Single-residue variants of a nanobody designed against a TfoX/Sxy family regulator

The starting design was a nanobody of 118 residues, modelled with all three complementarity-determining regions (CDRs) and part of its framework against a TfoX/Sxy family transcriptional regulator of competence genes from Pseudomonadota. All structures and binding effects described here were predicted, and none was measured.

Target sequence: MSLDTARARALEIAIQLGSLGTITVSRFFGGAALLADGVQFAFVIKGSLYLRVNEESRPAFEALGAAPFSYAGRSKSVTVASYYEAPAEIVDDADELRNWAARSRQAALAALTRKPRPKRQRWG

Starting design: EVQLVESGGRLVRTGGSLRLSCAASGSTDSIYGMGWFRQAPGKEREVVALILFGDDDTWHADFVKGRFTISRDNAKNTVYLQMNSLKPEDTAVYYCAAYDGTRERYYWGQGTQVTVSS

The predicted pose of the binder on its target:
Amino acid sequence: MSLDTARARALEIAIQLGSLGTITVSRFFGGAALLADGVQFAFVIKGSLYLRVNEESRPAFEALGAAPFSYAGRSKSVTVASYYEAPAEIVDDADELRNWAARSRQAALAALTRKPRPKRQRWG
Amino acid sequence: EVQLVESGGRLVRTGGSLRLSCAASGSTDSIYGMGWFRQAPGKEREVVALILFGDDDTWHADFVKGRFTISRDNAKNTVYLQMNSLKPEDTAVYYCAAYDGTRERYYWGQGTQVTVSS
């Protein structure tokens, strides 16, 4: 998937989420990130939307059969347990997408108090 | 922690070629991908090319398409940028970057200067 395609998809989603506040899109390695007030809560890679989760929200994603983002690492598969793929049923329903994105925004904000990140590392 | 060391930047004439190298060391087991970025004086840093480690999928910015090619050597944890048909507007500091998915963090090299003369 090209970065332009992932960015276009992320911009479409950001428009749908405008009621949640200031939503911006930046480049994410292999795709595009969605940020609420500068905090990443989602990304798009290879046509799939991934939403940030925490311990409170993860079971709801798993109950729908959603899987965490994973990829092939150097020697074995790497699972990124902080992000889950949003099922098509959610992505295709504007009210559901907004509700689930709001939960992911809260999870992303909560994560800031647990681990600091360099601000300038997101895209460059 | 991941350390990135770039090499290969130099002065070349318009139409010339260069190959940049970036060696990754340290905790590289969960690197999702690597890439090349560049920054010219007075301009913002911009992505040039990316390679994803899982399937070796690559992406090149339109302004370098057909001229630059990203590749990697998995055995050496090294990523390359082959730069052909260089133009003066390619003059910039080129940075190597890596993204670690489990740490949710980008790592950056110190940069290597590429200067293309008329």

Numbering runs sequentially along each chain, without an antibody scheme. In the starting model, binder Tyr32, Leu50, Tyr99 and Tyr106 gathered around Phe29 in a target loop. Binder Ser30 and Gly101 made backbone hydrogen bonds to target Tyr71, and binder Glu104 paired with target Arg52. Framework residues met the target's C-terminal tail around Gln121 and Trp123. Each step made one replacement in the best design so far and was compared with that design.

The first step changed binder Tyr106 to Ala in CDR3, and the variant came out far behind in the prediction. The tyrosine ring had rested against target Phe29, and with only a methyl group there, the nanobody could not be placed reliably on the target. This suggested that the ring supplied important packing. Tyr106 was retained.

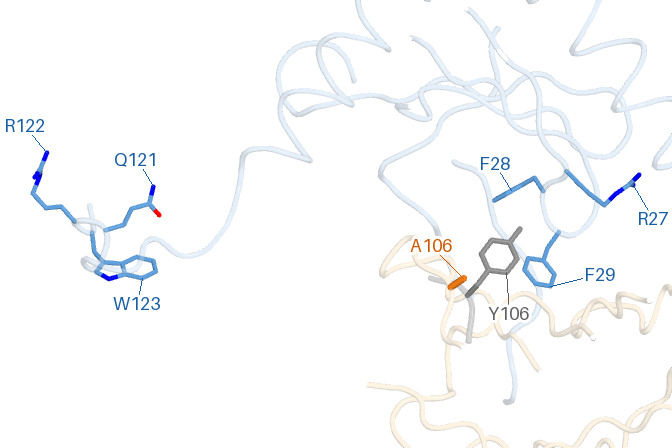
Binder Tyr106 to Ala near target Phe28, Phe29 and Trp123, with the old side chain gray, the new one orange and target residues blue. Only one of the repeated predictions is pictured each time, with dashes for its possible hydrogen bonds; the text goes by what most predictions agree on, which may be fewer bonds.

Replacement of binder Tyr32 with Asn, in CDR1, also fell far behind the starting design. The tyrosine had lain among target Phe29, Ile45, Phe69 and Tyr71, whereas the variant had no dependable binding mode. A short, polar amide was probably a poor substitute on this largely aromatic surface.

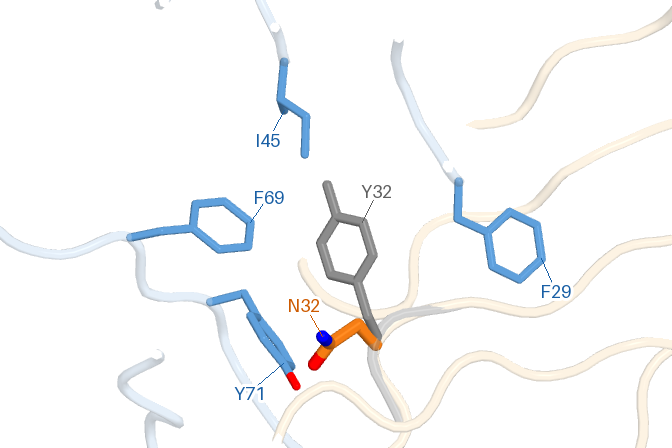
Binder Tyr32 to Asn, overlaid on the earlier design's pose, with target Phe29, Ile45, Phe69 and Tyr71.

Changing binder Tyr106 to Gly put the variant behind in the prediction. The ring that had met target Phe29 was again removed, and the nanobody's position again became uncertain. The contacts did not explain why glycine cost less than alanine, but both results pointed to a need for the larger side chain.

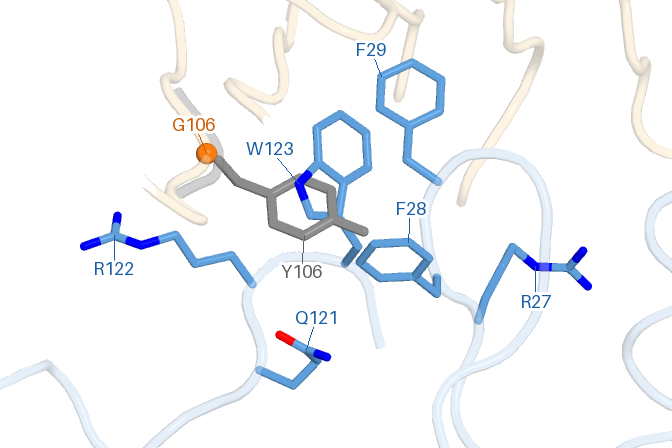
Binder Tyr106 to Gly, with target Arg27 through Phe29 and Gln121 through Trp123.

With binder Met34 changed to Trp in CDR1, the prediction was about level. Both side chains only grazed target Phe29. Elsewhere, binder Val47 exchanged target Trp123 for Arg27, binder Phe53 met target Gly73 and Arg74, and binder Thr28 lost its hydrogen bond to that arginine. These gains and losses may have offset one another, and Met34 was kept.

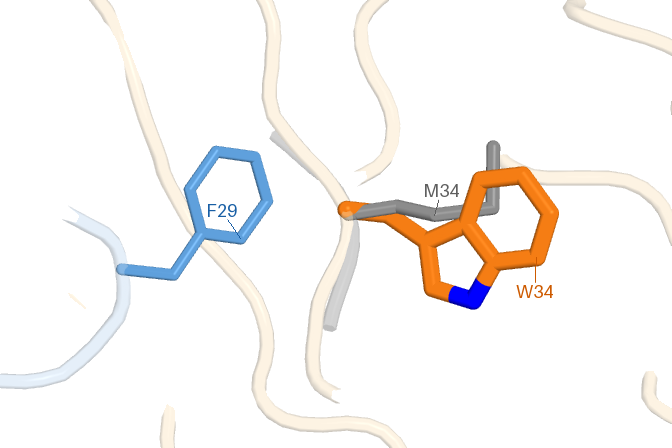
Binder Met34 to Trp beside target Phe29.

Binder Gly101 to Val, in CDR3, likewise came out roughly even with the starting design. Glycine's backbone hydrogen bond to target Tyr71 gave way to valine packing against target Phe69, Tyr71 and Val80. Binder Asn77 took over from Thr28 in bonding to target Arg74, and binder Glu104 lost its hydrogen bond to target Ser82. The added nonpolar contact apparently only made up for what was lost, and the replacement was not carried forward.

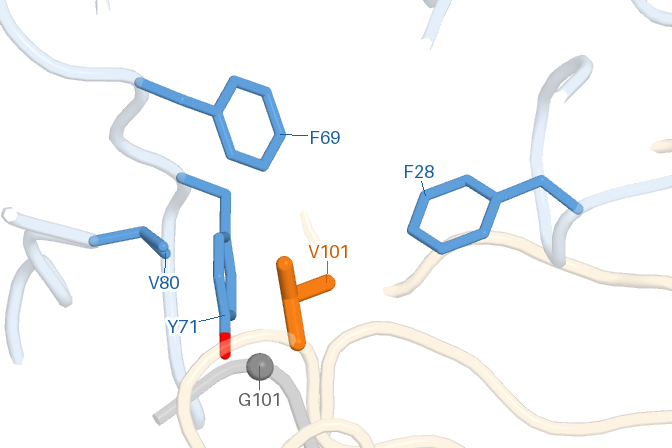
Binder Gly101 to Val among target Phe28, Phe69, Tyr71 and Val80.

The next step changed binder Glu104 to Asp in CDR3 and came out far ahead in the prediction. Aspartate preserved both the salt bridge with target Arg52 and the hydrogen bond to target Ser82. Binder Asp29 gained packing against target Arg74, while binder Thr28, Val47 and Asp55 lost contacts with target Arg74, Trp123 and Lys46, respectively. Being one methylene shorter, aspartate may have held the same partners with less flexibility, although the contacts alone did not account for so large a gain. This variant became the best design so far.

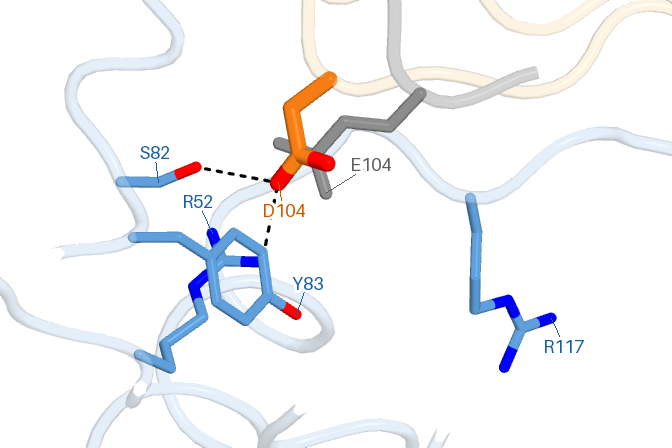
Binder Glu104 to Asp, with target Arg52, Ser82, Tyr83 and Arg117.

On that background, binder Leu52 to Phe in CDR2 finished far behind. The leucine, which had touched target Gly30 at the start, now lay against target Phe29. With phenylalanine, no trustworthy arrangement of the complex emerged, perhaps because the larger, rigid ring could not fit so close to the target loop.

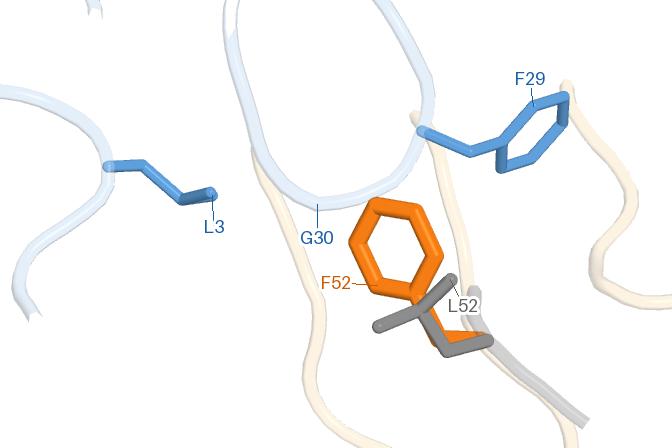
Binder Leu52 to Phe near target Leu3, Phe29 and Gly30.

Binder Leu52 to Asp came out behind the best design so far. Where leucine had leaned on target Phe29, aspartate found no consistent partner on the target. A short, charged side chain offers little nonpolar surface to an aromatic ring, so this position appeared to depend on hydrophobic character as well as size. Leu52 stayed.

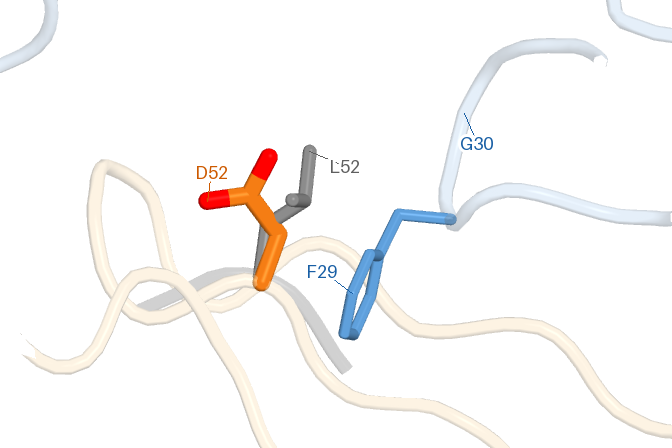
Binder Leu52 to Asp beside target Phe29 and Gly30.

When binder Gly101 was changed to Asp, the variant dropped far behind in the prediction. Glycine had bonded through its backbone to target Tyr71, but the new complex was too uncertain for contacts to be assigned. Since valine had been tolerated here, a likely cause was the cost of burying a charge among the nonpolar target residues that valine had reached.

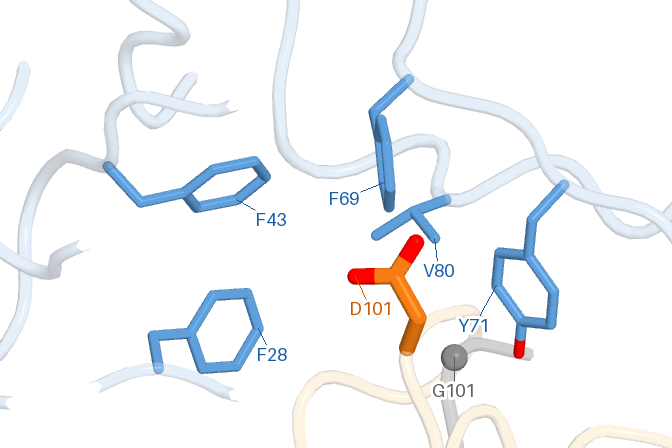
Binder Gly101 to Asp, overlaid on the earlier design's pose, with target Phe28, Phe43, Phe69, Tyr71 and Val80.

The replacement of binder Gly33 with Val, in CDR1, trailed by a wide margin. Glycine had made only glancing contact with target Phe29, yet the valine variant could not be positioned with confidence. The branched side chain may have lacked room, or it may have distorted the backbone beside binder Tyr32. Gly33 was retained.

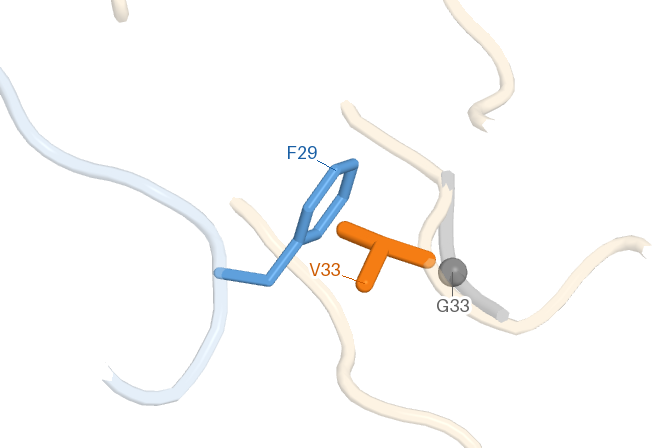
Binder Gly33 to Val, overlaid on the earlier design's pose, beside target Phe29.

Changing binder Thr102 to Leu in CDR3 moved the design ahead in the prediction. Threonine had brushed target Tyr71 and Val78, and leucine added only a similarly light touch on target Thr79. The clearer changes lay elsewhere: binder Asp29 formed a salt bridge with target Arg74, and binder Tyr106 gained a hydrogen bond to target Gln40 and packing against target Arg122. The benefit may therefore have been indirect, through the seating of the loops. Leu102 was carried forward with Asp104.

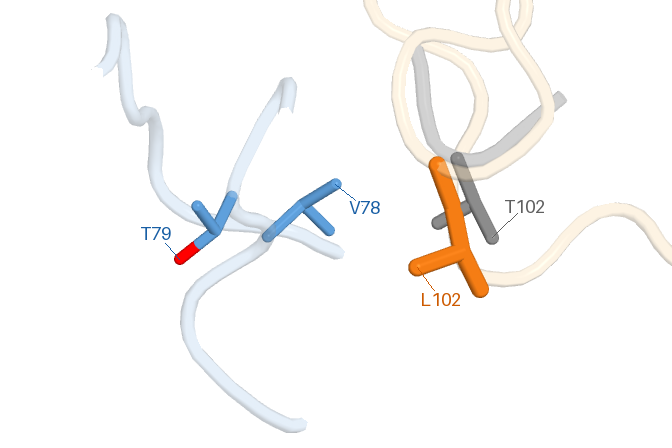
Binder Thr102 to Leu near target Val78 and Thr79.

Binder Tyr106 to Gly was then made in this updated design, and it again came out behind. By now the tyrosine lay against target Phe28, Gln121, Arg122 and Trp123 and was hydrogen bonded to target Gln40. Glycine kept no lasting contact with the target, consistent with the tyrosine serving both packing and polar roles. Tyr106 remained in place.

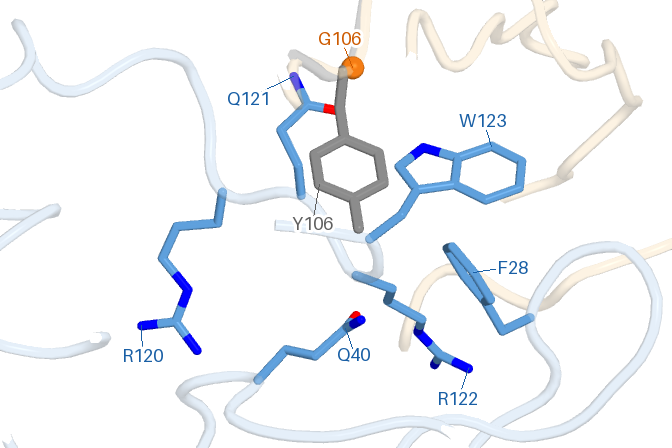
Binder Tyr106 to Gly, with target Phe28, Gln40 and Arg120 through Trp123.

The prediction placed binder Leu52 to Pro far behind the best design so far. Leucine had covered part of target Phe29, and the proline variant gave no reliable model of the complex. Proline has less reach, restricts the backbone and lacks an amide hydrogen, so it may have disturbed CDR2 besides giving up that packing.

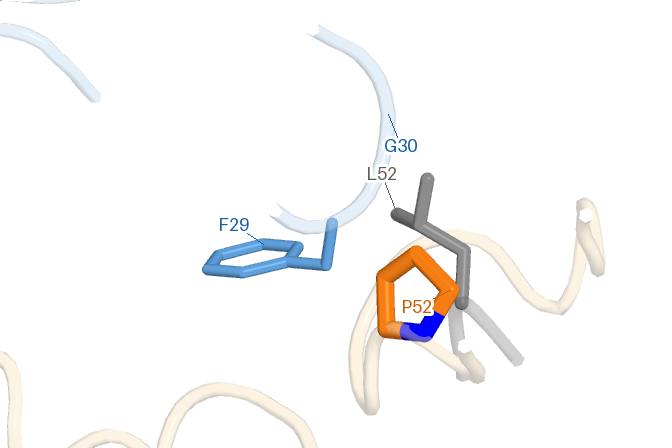
Binder Leu52 to Pro beside target Phe29 and Gly30.

Binder Leu50 to Phe, also in CDR2, came out behind. Leucine had sat against target Arg27, Phe29 and Trp123. Phenylalanine kept target Phe29 but traded the others for Leu3 and Gly30, while binder Val47 picked up target Arg27. The ring seemed to suit this space less well than leucine despite being hydrophobic, and Leu50 was kept.

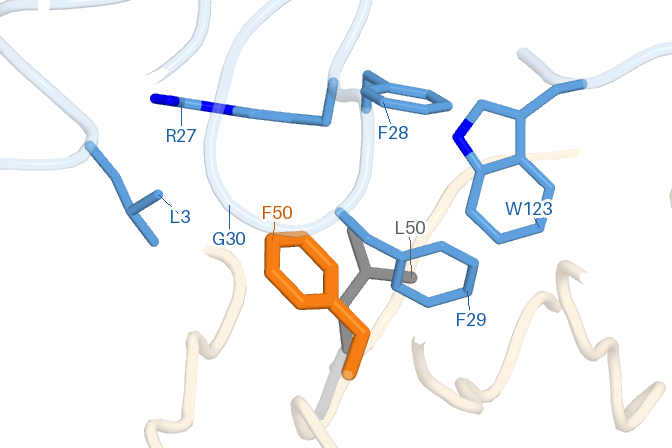
Binder Leu50 to Phe among target Leu3, Arg27, Phe29, Gly30 and Trp123.

Changing binder Gly101 to Trp left the variant far behind in the prediction. In place of the backbone hydrogen bond to target Tyr71, the indole pressed against target Phe28, Phe43, Phe69, Tyr71, Val80, Tyr83 and Arg120, and the nanobody shifted. Binder Asp29, Val47 and Phe53 gained contacts with target Ser75, Trp123 and Arg74, respectively. However, binder Asp29 lost its packing and salt bridge with target Arg74, and binder Tyr32 parted from target Phe69. The extensive new packing apparently came at the expense of the overall fit, and Gly101 stayed.

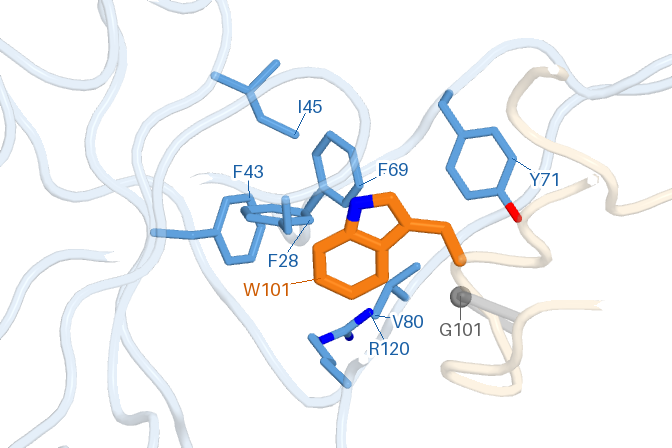
Binder Gly101 to Trp among target Phe28, Phe43, Phe69, Tyr71, Val80 and Arg120.

With binder Ile31 changed to Leu in CDR1, the design came out ahead. Either residue only skimmed target Tyr71, so direct contact did not explain the gain. In CDR3, binder Asp104 gained a salt bridge with target Lys115 and lost its hydrogen bond to target Ser82, while binder Tyr106 gained a backbone hydrogen bond to target Gln121 and left target Phe28. Moving the side-chain branch away from the backbone may have subtly adjusted how the nanobody sat. Leu31 was adopted.

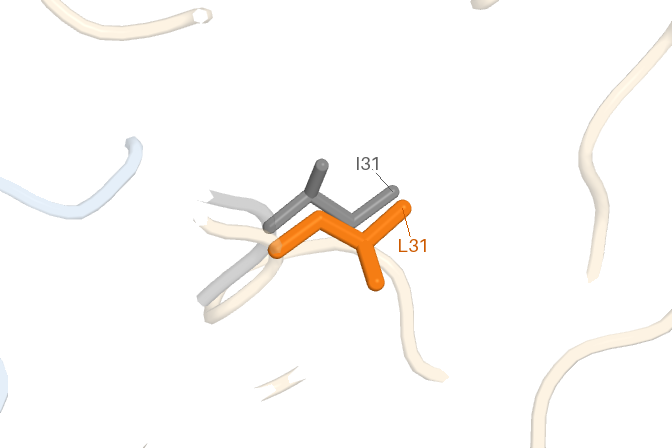
Binder Ile31 to Leu, with no target residue near enough to be drawn.

The best design overall combined Glu104 to Asp, Thr102 to Leu and Ile31 to Leu. It came out far ahead of the starting design, and its interface was predicted with confidence.

Final design: EVQLVESGGRLVRTGGSLRLSCAASGSTDSLYGMGWFRQAPGKEREVVALILFGDDDTWHADFVKGRFTISRDNAKNTVYLQMNSLKPEDTAVYYCAAYDGLRDRYYWGQGTQVTVSS

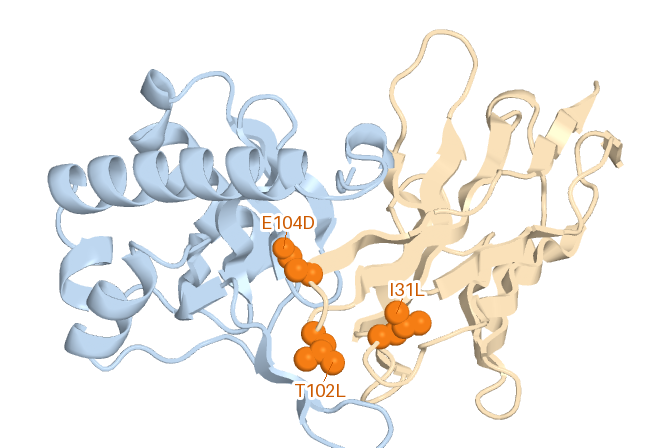
The whole final complex, with the target pale blue, the binder pale orange and the side chains that differ from the start as orange spheres.

Taken together, the predictions favored a binder that surrounded target Phe29 and its neighbors with closely fitted hydrophobic side chains. This meant tyrosine at binder position 32, reaching across to target Phe69 and Tyr71, leucines at binder positions 50 and 52, and tyrosine at binder position 106, spanning target Gln40 and the tail. Binder Tyr99 also lay against target Phe29, and binder Phe37 and Trp108 met the tail, but these were never varied. Among the polar contacts, the predictions preferred aspartate to glutamate at binder position 104, facing target Arg52 and Lys115, while binder Asp29 and Ser30, also untested, held target Arg74 and Tyr71 through backbone hydrogen bonds. Leucine was favored at binder positions 31 and 102 despite little direct contact.

The predictions argued against removing the binder's rings at positions 32 and 106, enlarging Leu50 or Leu52 to phenylalanine, and placing aspartate or proline at position 52. They supported keeping glycine at binder position 33, where valine was costly, and at position 101, where valine brought no advantage and both a negative charge and a bulky indole were strongly disfavored.